# Nanobody substitutions at the strand and loop face of an auxiliary lipoprotein

An arginine projects from a strand of the target, an ABC-type transport auxiliary lipoprotein component domain-containing protein, close to a loop rich in leucine and isoleucine. The starting nanobody spans both features. All structures and outcomes here are model predictions, and none has been tested experimentally.

Target sequence: MLRSKMMTVLALILAGGLLAGCKTGTTPPPPQIFATDAYQPLNLNARRLEIIDNWQMPVADPYIGYRVSPLPSNILADWASHVLRPAGGSGEIIFDMKRVAVTMTDLPNKVGIDGLLTDQQSRKITAEIKVKIMWLQPVGGTQASADLSASHSITIRESATANEVNKVVNEAMKGALIRLDSQTRKELAKIDRIILR

Starting nanobody: QVQLVESGGGLVQAGDSLRLSCAASGRDFNAQIMGWFRQAPGKERERVASIFWVDGSTDYADSVKGRFTISRDNAKRTLYLQMNTLKPEDTAVYYCAALDEDDDLYWGQGTQVTVSS

Here is the predicted structure of the unmutated complex.
Amino acid sequence: MLRSKMMTVLALILAGGLLAGCKTGTTPPPPQIFATDAYQPLNLNARRLEIIDNWQMPVADPYIGYRVSPLPSNILADWASHVLRPAGGSGEIIFDMKRVAVTMTDLPNKVGIDGLLTDQQSRKITAEIKVKIMWLQPVGGTQASADLSASHSITIRESATANEVNKVVNEAMKGALIRLDSQTRKELAKIDRIILR
Amino acid sequence: QVQLVESGGGLVQAGDSLRLSCAASGRDFNAQIMGWFRQAPGKERERVASIFWVDGSTDYADSVKGRFTISRDNAKRTLYLQMNTLKPEDTAVYYCAALDEDDDLYWGQGTQVTVSS
């Protein structure tokens, strides 16, 4: 489990210069909500990264990912593109997005849980990420793989507006990504020679 | 290992103010809703005030509205209860409580508030 350390690293080193805002007004810039400046890249022993989106996004309750911006799958793919950096070698990294779910559910109507703490009905927004990272070589095939999962939940009042829900979804995705990033660095460090120096 | 530790209780006179603090310790703690409860001798525990951590929205018991203010400091991971215009009826052990992201409920050990007339 990711320890809840304060992310105090303002990774402004990645200027994002191609996206940096000389623009004004009329054409919206690309979304920047999870710009990768907060995450250090890993230089991987691979010549390319392939991102596969195998999450079929549901459009029914309790799933709400289809109606928030940016899409959760785009957020995860953007993180992977920045962090899993091919830095040479003959191999390939496959980043398989198995699940990128965002749900909103009413907390159980249990006497003694949310009813004890508040008179308002509470809802739980959960971001859940499941991925598989594979490291392949032209000779010998799959050298390693890791299955990673991370989730983060935030409790919100039922009366929250659509804008408030969208903001909380982005915070839940941010929390899940922080945990995923920590797990990814930990698990990849166990794999001999996948990380270049 | 989440622990909630209350402080700031004591003996005061009617009309005085007190400020209770509840510090959360433990690196895994991610509060979703926090609140203050109180229990007077011979009475059932009652909710005093609560706050949603994400947006700071609050609820108060009718008996304390306008006199008590719940607040939080995210950076210090601390919950506060400002109690103004205290009455002898406010005499109780005050407990901090928190619901985390896994819906687990945590309680502090309590701090005594005594209001003499």

Numbering is sequential along each chain and follows no antibody scheme. Initially, the nanobody's CDR2 surrounds that arginine, target Arg157, while CDR1 meets target Thr155 and CDR3 reaches target Lys124 and Arg179. Framework side chains cover target Leu116 and Leu117. Each step modifies the parent, meaning the best design up to that point.

## CDR2 along the strand

Step 1 makes the substitution F52W, and predicted binding is sharply reduced. Binder Phe52 lies against target Thr118, Ser122, Thr155, Ile156 and Arg157, but with tryptophan the model finds no reliable arrangement of the complex. The larger indole may not fit this enclosed position as the parent is docked.

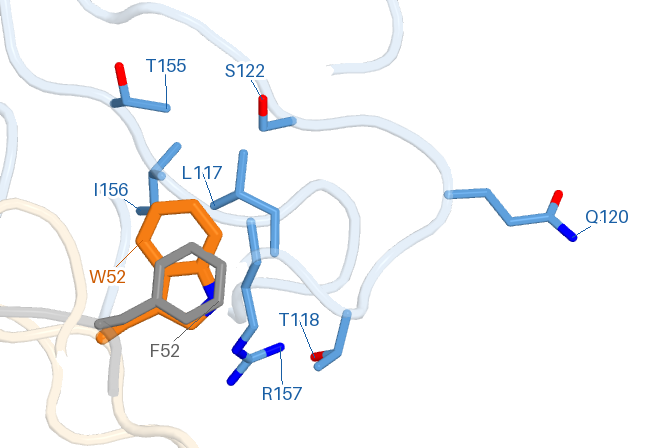
F52W near target Thr118, Ser122, Thr155 and Arg157, with the old side chain in gray, the new one in orange and target residues in blue. Dashes in these pictures mark polar contacts in a single prediction; the discussion ignores those that don't recur across predictions.

Step 2 combines A31P and V54Y, and computed binding goes up. Binder position 31 makes no stable contact as either alanine or proline. Binder Val54 touches only target Ile154, whereas tyrosine extends to Ile156 and Val168 and hydrogen-bonds to Arg157. Broader coverage of this hydrophobic patch is a plausible cause, although the proline could contribute by stiffening CDR1. Both substitutions enter the parent.

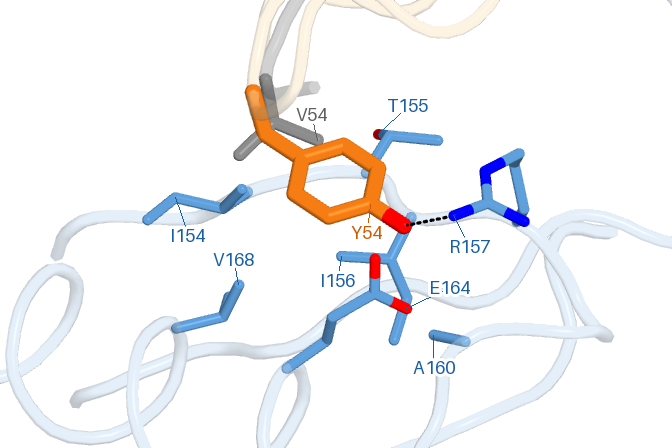
V54Y beside target Ile154, Ile156, Arg157 and Val168.

## The hydrophobic loop and neighboring strand

Step 3, L99F, is predicted to be neutral. In CDR3, leucine contacts target Ile113 and Leu117, while phenylalanine contacts Ile113 and Leu107. Binder Phe37 and Arg47 also lose their packing against target Leu117. The ring appears to exchange one hydrophobic contact for another, and the parent keeps leucine.

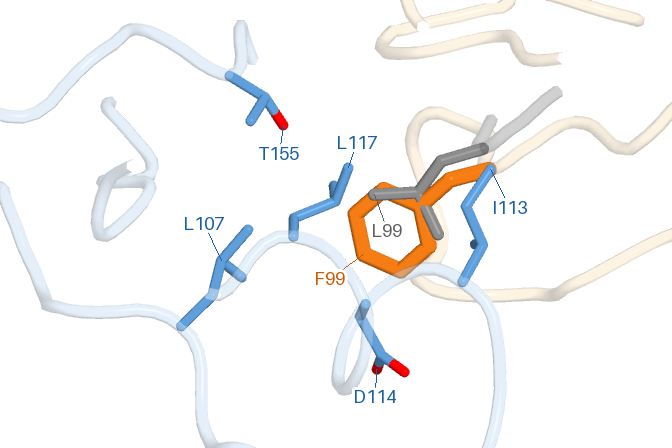
L99F among target Leu107, Ile113 and Leu117.

With Q32W in step 4, the design is far less likely to bind, by the model. Binder Gln32 rests on target Ile154 and Thr155 and hydrogen-bonds to the Thr155 backbone. The variant has no dependable docked structure, perhaps because a rigid indole cannot reproduce the fit of a slender amide against the strand.

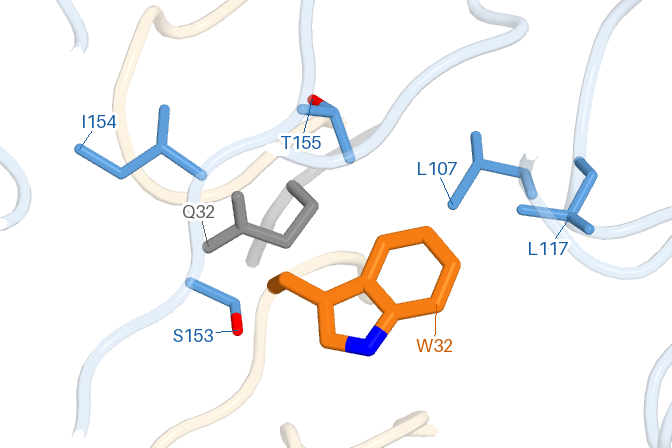
Q32W near target Ser153, Ile154 and Thr155.

Step 5 introduces S57E, which is inferior by the score. Binder Ser57 hydrogen-bonds to target Arg157, while glutamate merely lies against it and forms no salt bridge. Binder Glu101 also loses contact with target His152. An opposite charge nearby evidently does not guarantee a useful ion pair, and serine stays.

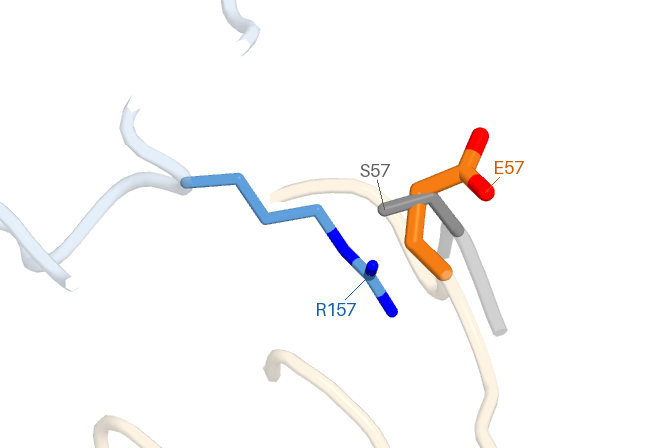
S57E next to target Arg157.

The I33F substitution of step 6 is predicted to be strongly deleterious. Binder Ile33 sits against target Leu117 and Thr155, where loop meets strand. With phenylalanine the model cannot place the nanobody with confidence, which suggests too little room for an aromatic ring.

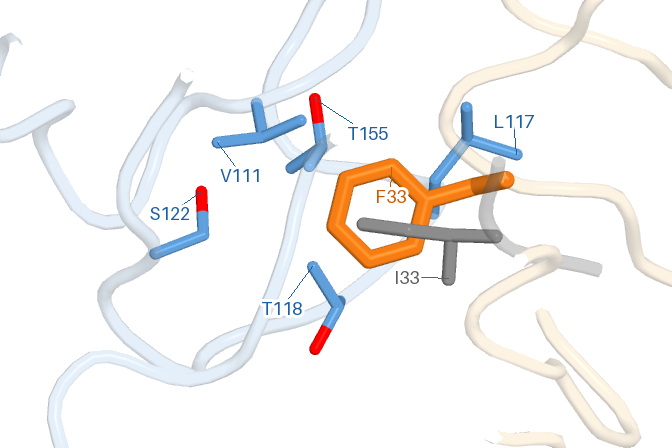
I33F near target Leu117 and Thr155.

## CDR2 between the loop and the strands

In step 7, S57R, predicted binding is improved. Serine's hydrogen bond to target Arg157 gives way to bonds from arginine to target Ser122 and the Gln121 backbone, and the new side chain lies along Arg157. Its reach and hydrogen-bond donors seem to outweigh any repulsion between the arginines.

The nanobody also shifts on the target. Binder Asp28 engages target Arg179, binder Arg27 approaches the like-charged target Lys186, and binder Gln32 and Ile33 give up some strand contacts. The gain may therefore reflect the whole rearrangement. This variant becomes the parent.

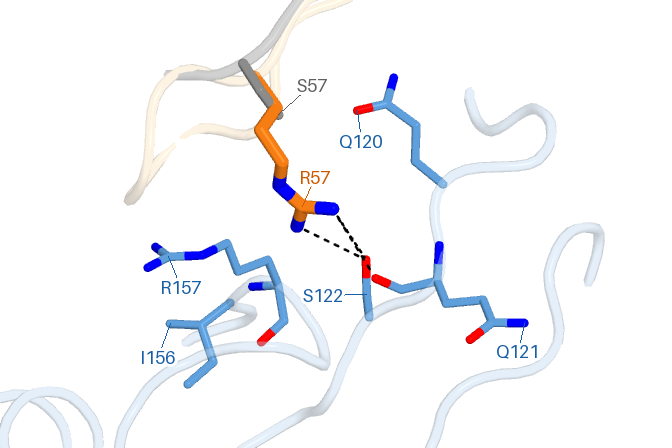
S57R near target Gln121, Ser122 and Arg157, with the old binder laid onto the new pose.

Step 8 pairs F52R with R57S, and computed binding falls steeply. In the shifted parent, binder Phe52 contacts target Leu117, Gln120 and Thr155. The variant lacks both that ring and the hydrogen bonds of binder Arg57, and yields no credible complex. Earlier designs dock with Ser57, so a charge at position 52 is the likelier problem, but the effects are not separated.

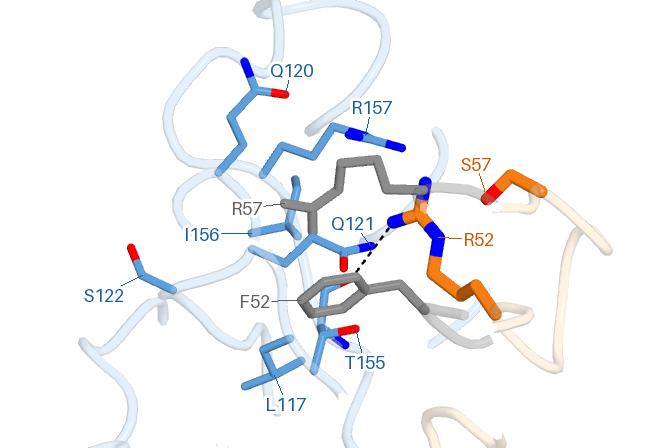
F52R and R57S near target Leu117, Gln120, Gln121, Ser122 and Arg157.

## The loop and its rim

Step 9 applies I33L and S50G, leaving predicted binding essentially unchanged. Binder Ile33 now contacts target Leu116 and Leu117, and leucine contacts Ile113 and Leu117 instead. Binder position 50 only grazes the loop as either serine or glycine. An aliphatic side chain of the same size appears acceptable at position 33, but neither substitution is retained.

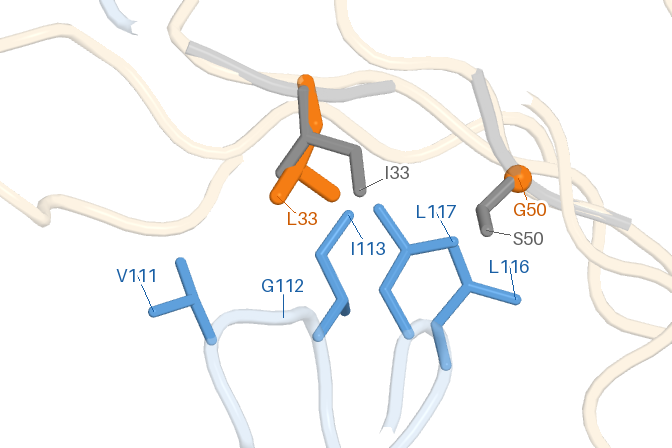
I33L and S50G beside target Ile113, Leu116 and Leu117.

Together, F52Y and D59K in step 10 are predicted to be neutral. Tyrosine keeps the contacts with target Gln120 and Thr155, loses Leu117 and adds a hydrogen bond to the Gln120 backbone. Binder position 59 trades contact with target Thr118 for a salt bridge to Asp119. Elsewhere, binder Asp103 pairs with target Lys110, while binder Arg47 loses its bond to the target Gly115 backbone. Gains and losses may cancel, and the parent stands.

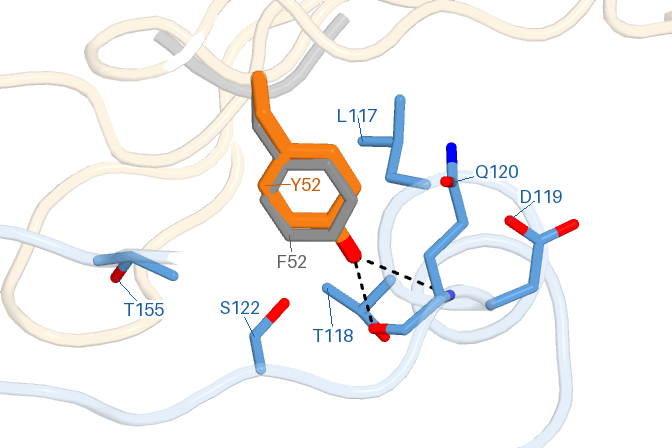
F52Y near target Leu117, Asp119, Gln120 and Thr155.

## The strand from His152 to Arg157

Step 11 introduces N30D and Q32F, and the result is far inferior by the score. In the parent, binder Asn30 hydrogen-bonds to target His152 and the Ser153 backbone, and binder Gln32 to target Thr155. No trustworthy docking remains in the variant. Neither replacement has a side-chain hydrogen-bond donor, which may matter along this strand, though either could be responsible.

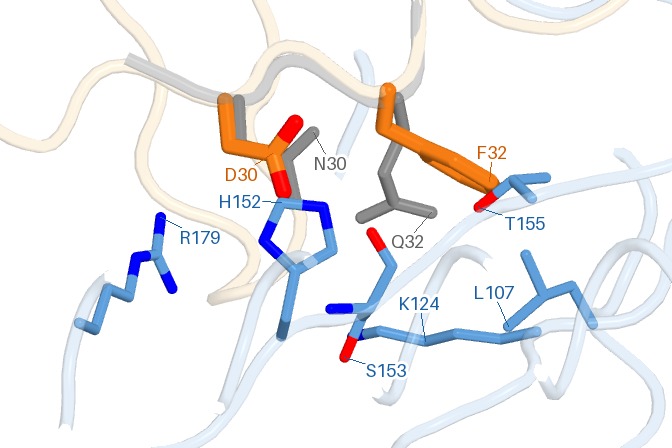
N30D and Q32F near target His152, Ser153 and Thr155, with the variant laid onto the earlier design's pose.

After D55E in step 12, the design is less likely to bind, by the model. Glutamate preserves the aspartate's hydrogen bond to the target Arg157 backbone and adds packing and a salt bridge with that residue. However, binder Asp28, Asn30 and Gln32 lose contacts with target Arg179, His152 and Thr155, respectively. The longer side chain may secure CDR2 at the expense of CDR1, and aspartate is kept.

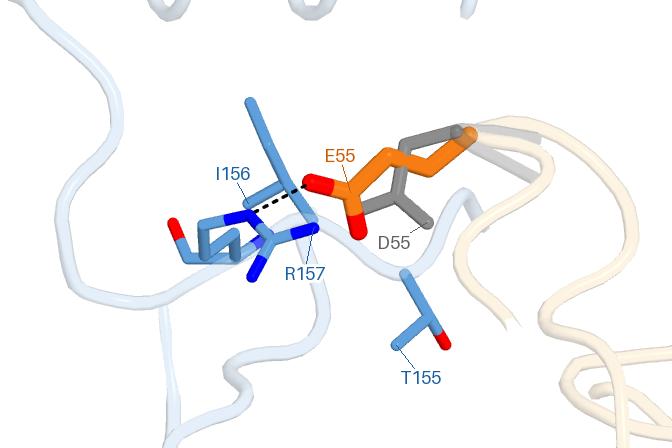
D55E beside target Ile156 and Arg157.

Step 13 combines Q32I and Y54V, with a large drop in computed binding. The substitutions remove the amide that bonds to target Thr155 and the ring that covers target Ile154, Ile156 and Val168, and the model settles on no convincing complex. The starting design docks with Val54, which casts more suspicion on binder position 32 without isolating it.

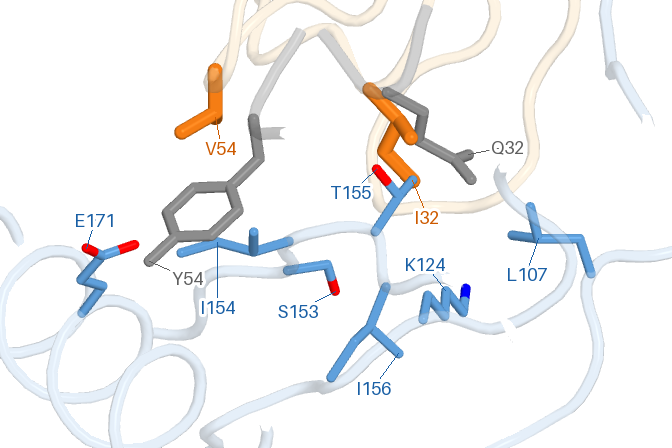
Q32I and Y54V near target Ile154, Thr155 and Ile156.

## Contacts across the three CDRs

The F52Y and E101D pair in step 14 is predicted to be deleterious. Tyrosine here hydrogen-bonds to target Thr118 and keeps Thr155, but leaves Leu117 and Gln120. Aspartate retains the bonds of binder Glu101 to target Lys124 and Ser153, yet lacks its salt bridge to Arg179. Binder Asp28 loses its salt bridge to that arginine too. Because Tyr52 is tolerated in step 10, the shorter acid is the more probable cause. Neither substitution is adopted.

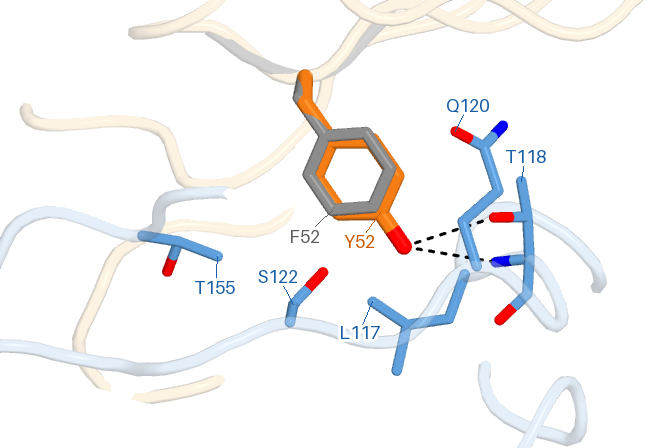
F52Y near target Leu117, Thr118, Gln120 and Thr155.

Step 15 makes N30S and Q32G, and predicted binding is greatly reduced. Both binder amides that bond to the strand at target His152, Ser153 and Thr155 are removed, and the placement of the nanobody becomes uncertain. Smaller residues presumably cannot reach these partners, and glycine may also loosen CDR1.

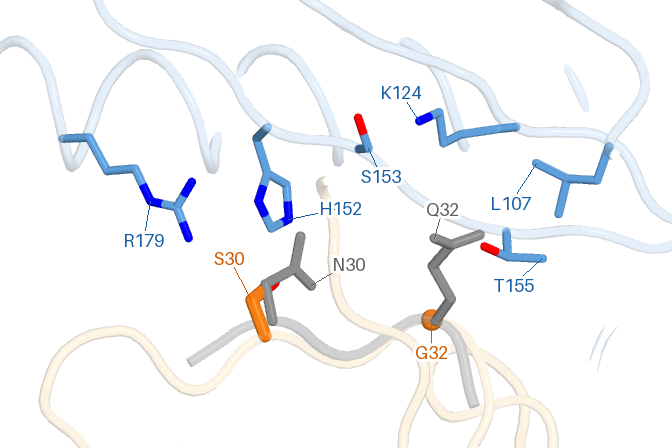
N30S and Q32G near target His152, Ser153 and Thr155, with the variant laid onto the earlier design's pose.

Step 16 applies F52W to the current parent, and it is predicted to be beneficial. Tryptophan keeps phenylalanine's contacts with target Leu117 and Thr155, adds Leu107 and Ser122, and hydrogen-bonds to Gln120. Binder Arg27 also moves away from target Lys186. The contrast with step 1 shows a dependence on background: the parent now carries A31P, V54Y and S57R, and the shift in step 7 may have made room for the indole. Trp52 is carried forward.

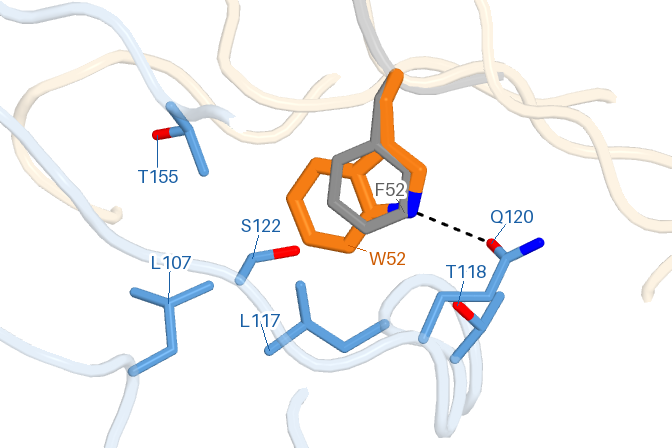
F52W among target Leu107, Leu117, Gln120, Ser122 and Thr155.

With D55N in step 17, computed binding goes down sharply. The listed interaction of binder Asp55 is a hydrogen bond to the target Arg157 backbone, which asparagine could in principle also make, yet the variant has no reliable docked structure. That bond alone does not explain the result. Since glutamate still docks in step 12, negative charge near Arg157 may be important.

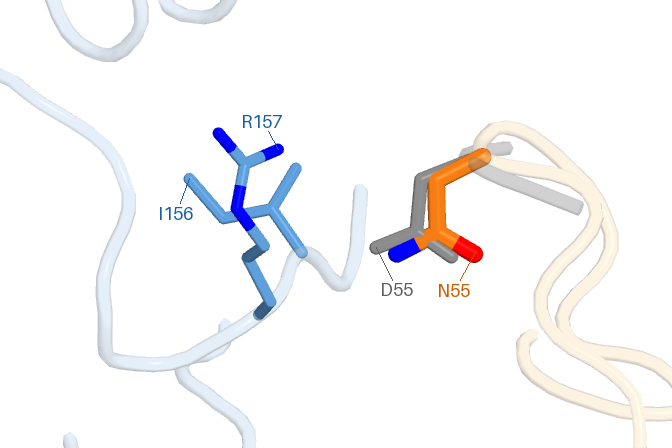
D55N near target Ile156 and Arg157, with the variant laid onto the earlier design's pose.

Step 18 tests E101D alone, and the variant is inferior by the score. Aspartate keeps the bonds to target Lys124 and Ser153 and, this time, the salt bridge to Arg179. It also packs against Ser153, while binder Trp52 gains a bond to target Thr118. These contacts do not account for the decline, although the outcome agrees with step 14 in favoring glutamate, which stays.

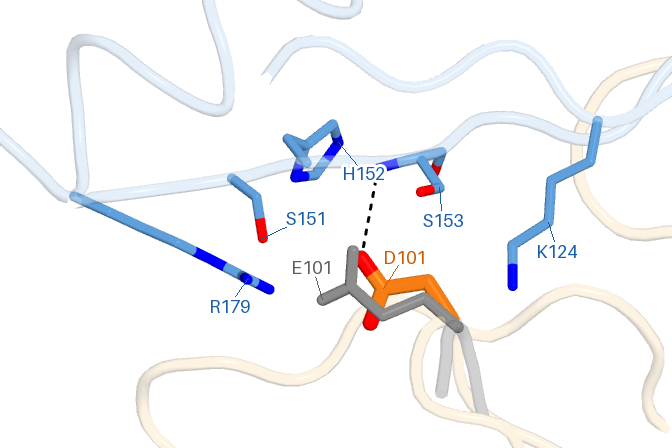
E101D among target Lys124, Ser153 and Arg179.

## The complete interface

The best design is that of step 16, which carries A31P, F52W, V54Y and S57R. Its predicted binding is much better than that of the starting nanobody, and the model is confident in its interface.

Final nanobody: QVQLVESGGGLVQAGDSLRLSCAASGRDFNPQIMGWFRQAPGKERERVASIWWYDGRTDYADSVKGRFTISRDNAKRTLYLQMNTLKPEDTAVYYCAALDEDDDLYWGQGTQVTVSS

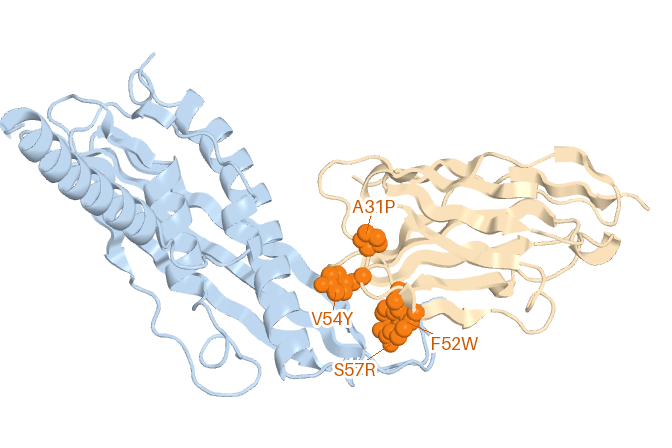
The whole final complex, with the target in pale blue, the binder in pale orange and side chains that differ from the start as orange spheres.

The predictions favor a binder that hydrogen-bonds along the target strand from His152 to Arg157 and covers the hydrophobic surfaces beside it. In CDR2, they favor an aromatic residue at position 52, with tryptophan preferred only in the later background, and tyrosine at 54 over target Ile154, Ile156 and Val168. A short acid at 55 suits target Arg157, and arginine at 57 reaches target Gln121 and Ser122.

In CDR1, the predictions support keeping Gln32 against target Thr155, since every variant that replaces it fails to dock reliably. Asn30 is also worth keeping, though it is never changed alone. The target's loop suits isoleucine or leucine at binder position 33 and leucine or phenylalanine at 99. In CDR3, glutamate is preferred at 101, beside target Lys124 and Arg179.

The model disfavors aromatic bulk at binder positions 32 and 33, glutamate at 57, loss of charge at 55, and a change in acid length at 55 or 101. An added salt bridge does not by itself improve predicted binding, particularly when contacts are lost elsewhere along the strand.